# Side-chain preferences at a nanobody–nuclease interface

A proline marks the site examined here, lying in a short loop between a helix and a strand. The target is a putative pre-16S rRNA nuclease from Candidatus Peribacteria, possibly a single domain of that protein, and the binder is a nanobody. All structures and effects on binding are predictions, plausible perhaps, but never measured.

Target sequence: MARLLALDIGTKRTGVAYLDDAVGVPLPLDTLQHRSTAALVAQLEQLIRARSIDQLIIGLPLLPSGEEGSQARLVRSVAAEIGSLGLPILLKDERYTTPRGPQSDPDAIAALNLLSTVIPKHQEDC

Starting nanobody: DVQLQESGGGLVQAGGSLRLSCAASGSISDFLMIGWWRQAPGKEREFVARILDSGSIGLADSVKGRFTISIDSAENTLALQMNRLKPEDTAVYYCFALLDRSYWGQGTQVTVSS

A model of the two together, with the target as the first chain:
């Protein structure tokens, strides 16, 4: 049973979603605003403690070709710094996470889609 | 899949030195971050030192001035030079790497006798 945090990392904003594996339903959280990677890491540390997060899922925004562009390089640089927090991290390909419907925060939607790719099949037993 | 293997642990008297090594199955130059964590009995695992792919080095305050972290690219190994060891440094030391996900070694025991 794990508590997961999914991150859609951007230059100044990071979309966030939360999943308690026992519950099986991803929930969006408030988008984090940050002026630096250090500020983001500090906010993540607080959130990790507050929700007892066990694992991080970080979206990797590859180009449609599968090659890395400037956004993927940014994400890798930020993930390296987040790694200092010592939690398990998985970098997940975002090419298959398309936002759906009229949502209030596209960053949170991207983070929610990442979580849906890692949810165990416990939903079908309910 | 990345495998990490620590070596160099052992028993040393306070004030002594040890050098830990971590061999990686994947090229260390590809990692986003590589470093050392440690866990004393009954304690949470804690950060010791790491190197980012940018070359940036970070050390825990408790080990600054005593420990040095380095990469030997030719040998594809990470090292931790531990000087002026204290009994408080007694722990299992784990190699950690971030690539597509986090990877941990099995750990090597360091025991510092007073």
């Amino acid at each position: 049973m794990a508590r997961l945090l999914a991150l859609d990392i951007g230059t100044k904003r990071t979309g966030v979603a939360y999943l308690d594996d026992a519950v099986g339903v991803p929930l969006p959280l408030d988008t984090l605003q940050h002026r630096s990677t250090a500020a983001l890491v500090a906010q993540l540390e607080q959130l990790i403690r507050a929700r007892s997060i066990d694992q991080l899922i970080i979206g990797l925004p590859l180009l449609p070709s599968g090659e890395e562009g400037s956004q993927a390089r940014l994400v890798r640089s930020v993930a390296a710094e987040i790694g200092s927090l010592g939690l398990p991290i998985l970098l997940k390909d975002e090419r298959y996470t398309t936002p759906r419907g009229p949502q209030s925060d596209p960053d949170a939607i991207a983070a929610l889609n990442l979580l849906s790719t890692v949810i165990p099949k416990h939903q079908e037993d309910c | 899949d990345v495998q990490l293997q620590e070596s160099g642990g052992g028993l040393v008297q306070a004030g002594g030195s040890l050098r830990l090594s971590c061999a990686a199955s994947g090229s260390i130059s590809d990692f986003l971050m590589i470093g050392w964590w440690r866990q004393a009995p009954g304690k949470e695992r804690e950060f010791v030192a790491r190197i980012l792919d940018s070359g940036s080095i970070g050390l825990a305050d408790s080990v600054k001035g005593r420990f040095t972290i380095s990469i030997d690219s030719a040998e594809n190994t990470l090292a931790l030079q531990m000087n002026r060891l204290k009994p408080e440094d007694t722990a299992v030391y784990y190699c950690f790497a971030l690539l597509d996900r986090s990877y941990w070694g099995q750990g090597t025991q360091v025991t510092v006798s007073s």

Numbering is sequential along each chain and follows no antibody scheme. Initially, the binder's CDR1 and CDR2 loops face the target helix spanning R76 to S84, while CDR3 runs beside target P88 and the strand from I89 to L91. Each candidate mutates the parent sequence, the best binder so far, and is compared with it.

## 1. Positions 32, 53 and 96

With L to I at position 32, D to N at 53 and F to W at 96, the modelled interface deteriorates sharply. In the parent, L32 rests on target R76 and A80, D53 has no stable partner, and F96 grazes target G83 and L87. The candidate has no reliable pose, and the three effects cannot be separated.

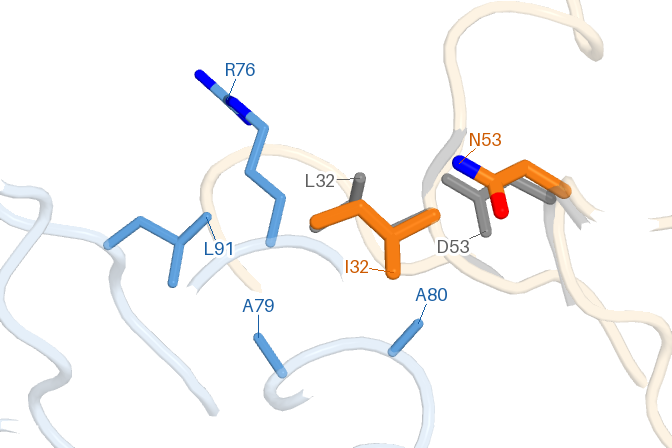
L to I at 32 and D to N at 53, overlaid on the parent pose near target R76, A79, A80 and L91, with old side chains gray, new ones orange and target residues blue. In every panel, a dashed line is a polar contact in that particular model; only those that persist from model to model count as bonds in the text.

## 2. Position 100

Changing D to I at position 100 gives a far inferior candidate by the score. D100 forms a backbone-to-backbone hydrogen bond with target L91, whereas I100 leaves the placement uncertain. Isoleucine has the same backbone groups, so this contact does not explain the loss. Its branched, uncharged side chain may disturb the loop.

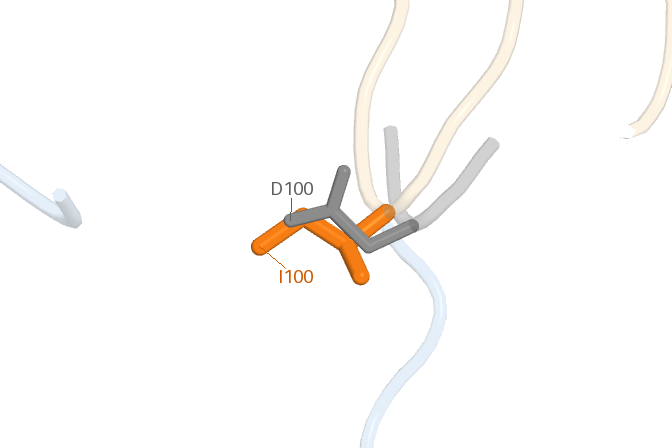
D to I at 100, with no target residue near enough to draw.

## 3. Positions 101 and 102

The modelled interface deteriorates severely with R to Y at position 101 and S to W at 102. R101 lies against target L90, while S102 touches target P88 and hydrogen-bonds to the backbone of L87 and I89. No dependable pose remains, perhaps because two aromatic rings crowd this close approach to the strand.

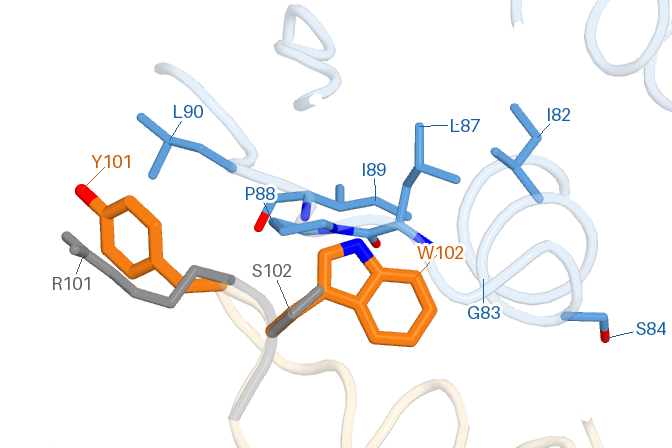
R to Y at 101 and S to W at 102, overlaid on the parent pose beside target L87, P88, I89 and L90.

## 4. Positions 98 and 100

Pairing L to K at position 98 with D to Q at 100 is greatly inferior by the score. The nonpolar contacts of L98 with target A79 and I89, and the D100 bond to target L91, give way to an uncertain arrangement. Lysine's charge may suit that nonpolar patch poorly, although glutamine could also contribute.

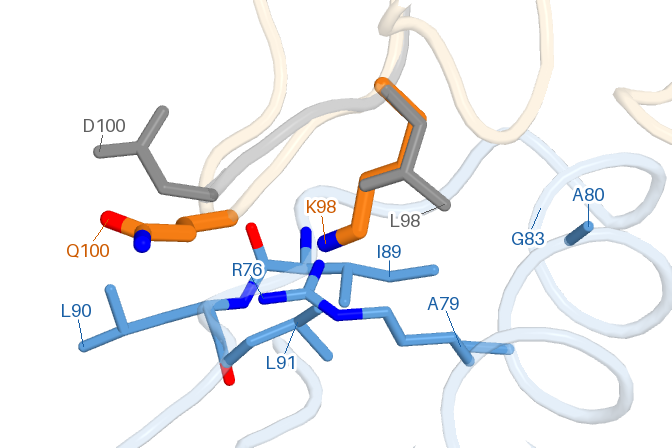
L to K at 98 and D to Q at 100, overlaid on the parent pose near target A79, I89 and L91.

## 5. Positions 52, 99 and 100

Three aromatic mutations, L to F at position 52, L to Y at 99 and D to Y at 100, make the modelled interface deteriorate heavily. L52 normally covers target A80 and E81, L99 brushes target R76 and L91, and D100 bonds to the strand. Added bulk may explain why no convincing complex emerges.

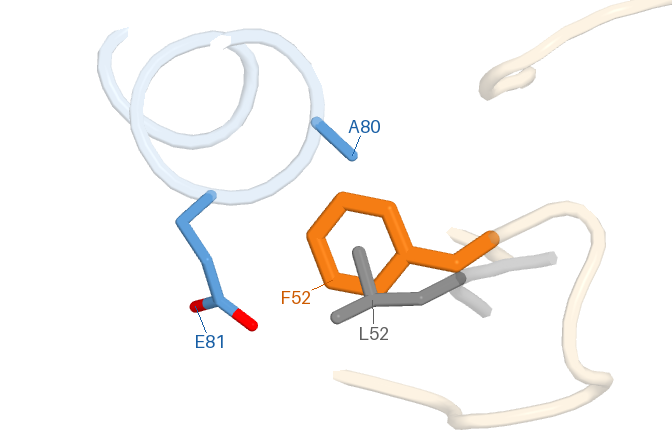
L to F at 52, beside target A80 and E81.

## 6. Positions 33 and 96

With M to N at position 33 and F to H at 96, the modelled interface improves. M33 simply leans on target G83; N33 contacts target A80 and hydrogen-bonds to its backbone and to target S84. H96 still grazes target G83, though no longer L87. The small amide plausibly suits the helix's exposed polar groups, but neither mutation is tested alone. Both enter the parent sequence.

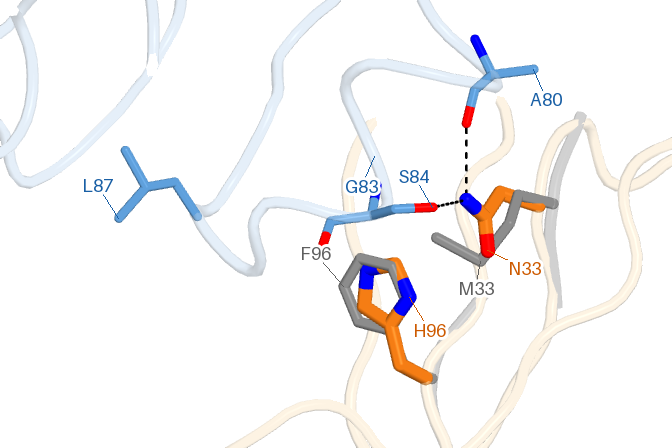
M to N at 33 and F to H at 96, near target A80, G83, S84 and L87.

## 7. Positions 32, 100 and 102

Combining L to N at position 32, D to N at 100 and S to V at 102 proves far inferior by the score. Both the helix contact of L32 and the strand contacts of D100 and S102 become uncertain. The candidate lacks a nonpolar side chain, a charge and a hydroxyl that the parent has, and any could matter.

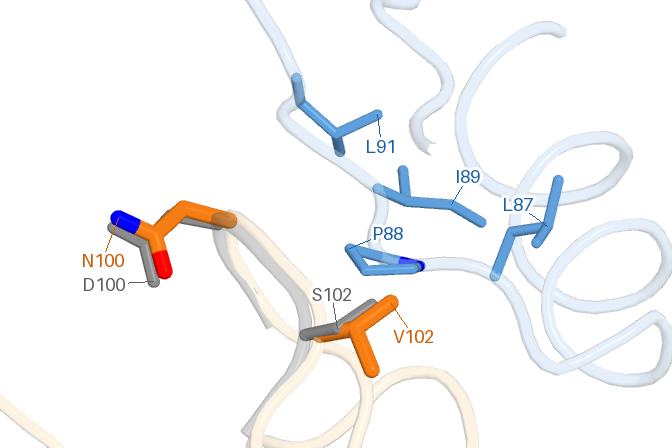
S to V at 102 and D to N at 100, overlaid on the parent pose beside target L87, P88, I89 and L91.

## 8. Positions 32, 52 and 100

L to V at position 32, L to I at 52 and D to E at 100 cause a steep deterioration of the modelled interface. Both leucines touch target A80 in the parent, and D100 bonds to target L91, but the candidate cannot be placed reliably. Side chains that branch nearer the backbone may fit the helix less well.

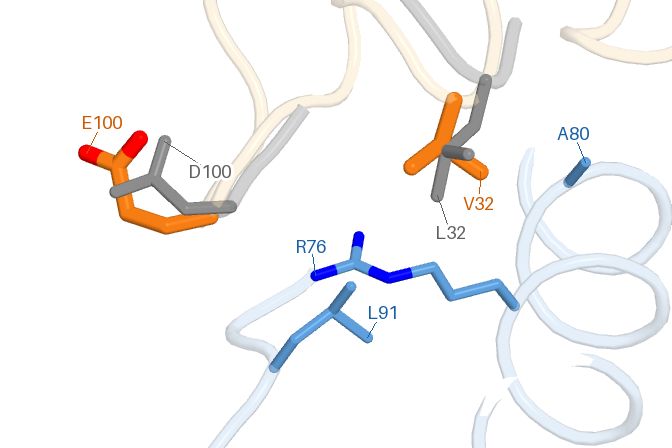
L to V at 32 and D to E at 100, near target R76, A80 and L91.

## 9. Position 32

On its own, L to Q at position 32 is much inferior by the score. Q32 still lies against target R76 and A80, so its contacts do not account for the drop. Leucine probably complements alanine's methyl group and arginine's aliphatic stem better than a polar amide does.

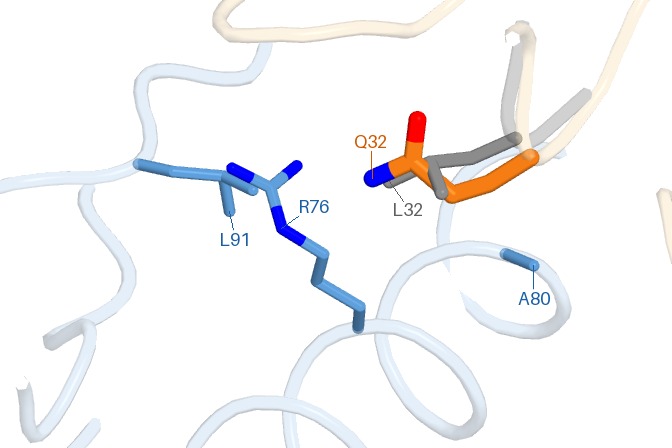
L to Q at 32, near target R76, A80 and L91.

## 10. Position 100

D to E at position 100 leaves the modelled interface essentially unchanged, and the parent is retained. E100 preserves both the negative charge and the backbone bond to target L91. This tolerance suggests that the loss in candidate 8 involves its leucine replacements.

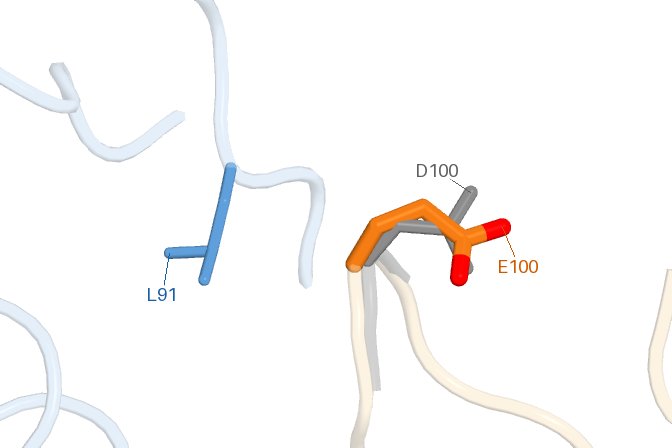
D to E at 100, beside target L91.

## 11. Positions 32 and 98

When L to H at position 32 accompanies L to F at 98, the modelled interface deteriorates drastically. The leucines rest on the target helix and on target I89, respectively. With rings in their place, no trustworthy pose is found, possibly because flat, rigid groups fit these surfaces poorly.

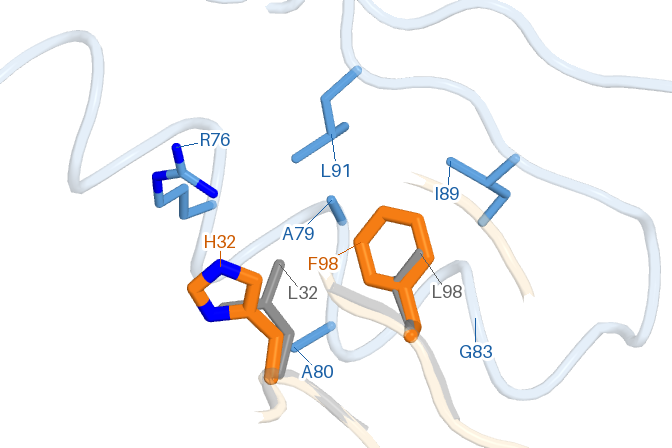
L to H at 32 and L to F at 98, overlaid on the parent pose near target R76, A80 and I89.

## 12. Positions 50, 52 and 101

The candidate bearing R to N at position 50, L to T at 52 and R to M at 101 is vastly inferior by the score. In the parent, R50 hydrogen-bonds to target S84, L52 covers target A80 and E81, and R101 meets target L90. The shorter replacements may fail to reach these partners, leaving the docking unresolved.

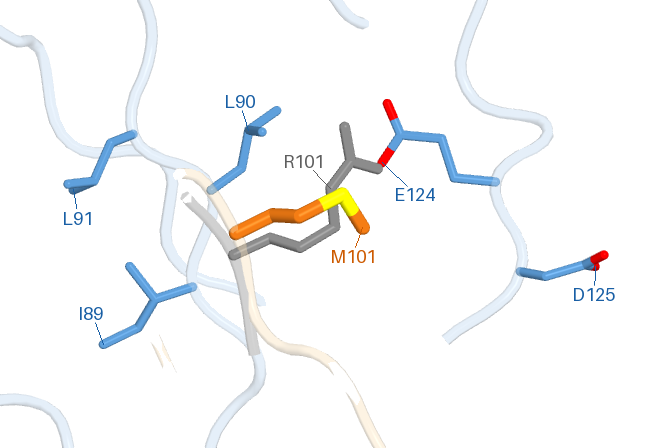
R to M at 101, near target I89, L90, L91, E124 and D125.

## 13. Positions 32 and 100

A large deterioration of the modelled interface follows L to F at position 32 with D to S at 100. Contacts with target R76, A80 and L91 can no longer be assigned confidently. Phenylalanine is nonpolar but may have an unsuitable shape, and the lost acid is an equally possible cause.

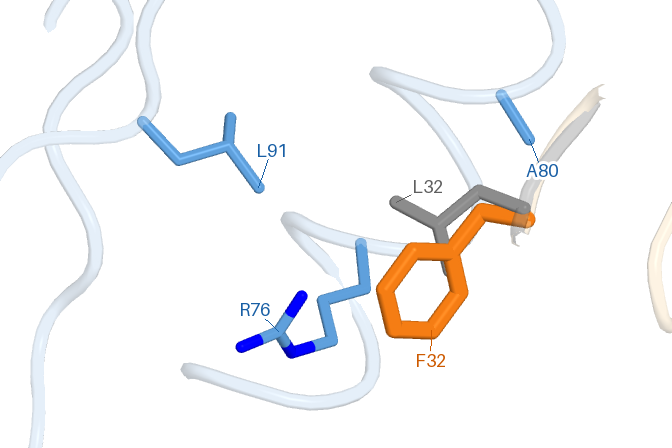
L to F at 32, near target R76, A80 and L91.

## 14. Position 99

L to I at position 99 is superior by the score and joins the parent sequence. Either residue only skims target R76 and L91, but binder N33 now also contacts target G83. The benefit may be indirect, with isoleucine's branching steadying CDR3 and adjusting the binder's seat on the helix.

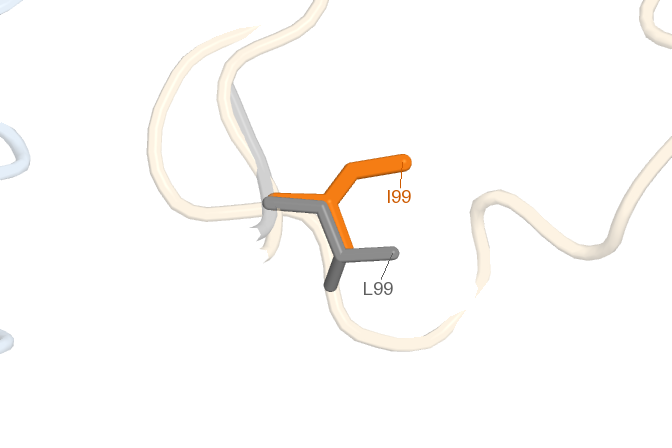
L to I at 99, with no target residue close enough to show.

## 15. Positions 32 and 98

Introducing L to P at position 32 and L to Y at 98 makes the modelled interface deteriorate profoundly. The leucine contacts with target R76, A80 and I89 give way to an ill-defined complex. Proline may distort CDR1, or tyrosine may be too large beside target I89.

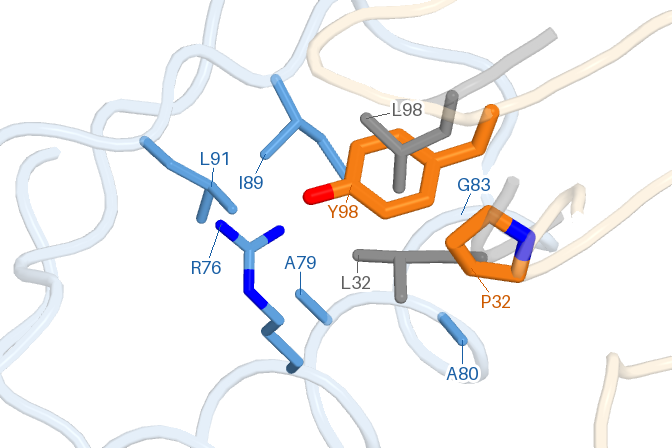
L to P at 32 and L to Y at 98, overlaid on the parent pose near target R76, A80 and I89.

## 16. Position 100

In the parent carrying I99, D to E at position 100 is roughly equivalent by the score and is not adopted. The backbone bond to target L91 persists. Binder R50 loses its hydrogen bond to target S84, without an evident net cost.

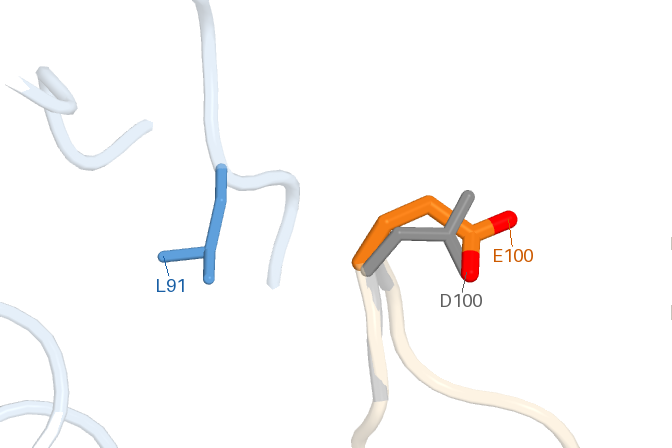
D to E at 100, next to target L91.

## 17. Positions 29, 96 and 100

With S to D at position 29, H to M at 96 and D to E at 100, the modelled interface improves, and all three are kept. Position 29 still has no stable partner, 96 still grazes target G83, and 100 retains its bond to target L91. Elsewhere, binder W104 gains contact with target G86, while binder W37 loses contact with target L85. Since E100 alone is neutral, D29 or M96 probably contributes, though the contacts do not show how.

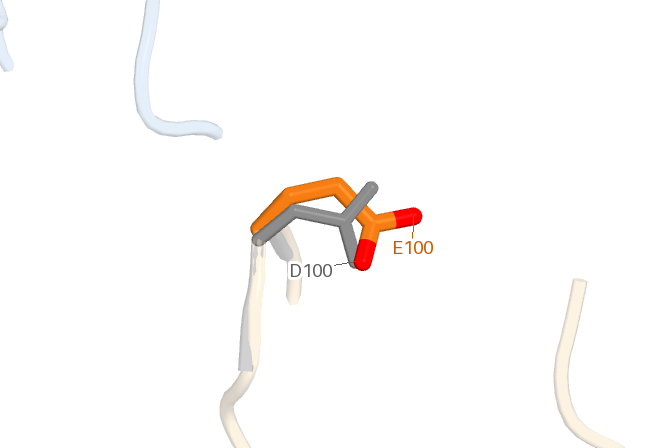
D to E at 100, with no target residue within drawing range.

## What the predictions favor

Candidate 17 is the best design, with a confidently modelled interface far superior to the start by the score. It carries the new residues D29, N33, M96, I99 and E100.

Final nanobody: DVQLQESGGGLVQAGGSLRLSCAASGSIDDFLNIGWWRQAPGKEREFVARILDSGSIGLADSVKGRFTISIDSAENTLALQMNRLKPEDTAVYYCMALIERSYWGQGTQVTVSS

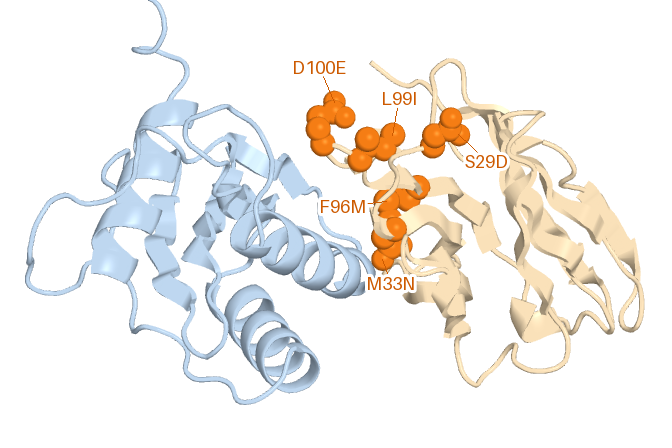
The final complex, with the target pale blue, the binder pale orange and side chains differing from the start as orange spheres.

Against the target helix, the predictions favor leucine at binder position 32, over R76 and A80, and a small hydrogen-bonding amide at 33, facing A80, G83 and S84. Binder L52 also covers target A80, and binder R50 bonds to target S84. The framework extends the interface, with W37 and W104 against target G86 and E44 forming a salt bridge with target R49.

Along the target strand, they favor CDR3 backbone pairing with I89 and L91, supported by binder L98 on target I89, R101 on target L90 and a small, polar S102 beside target P88. Isoleucine is preferred to leucine at binder position 99, and either acid serves at 100.

Glutamine at 32 and isoleucine at 100 are the clearest choices to avoid, since each is strongly disfavored alone. Aromatic replacements at 32, 52 and 98 to 102 also warrant caution, although they appear only in combination with other mutations.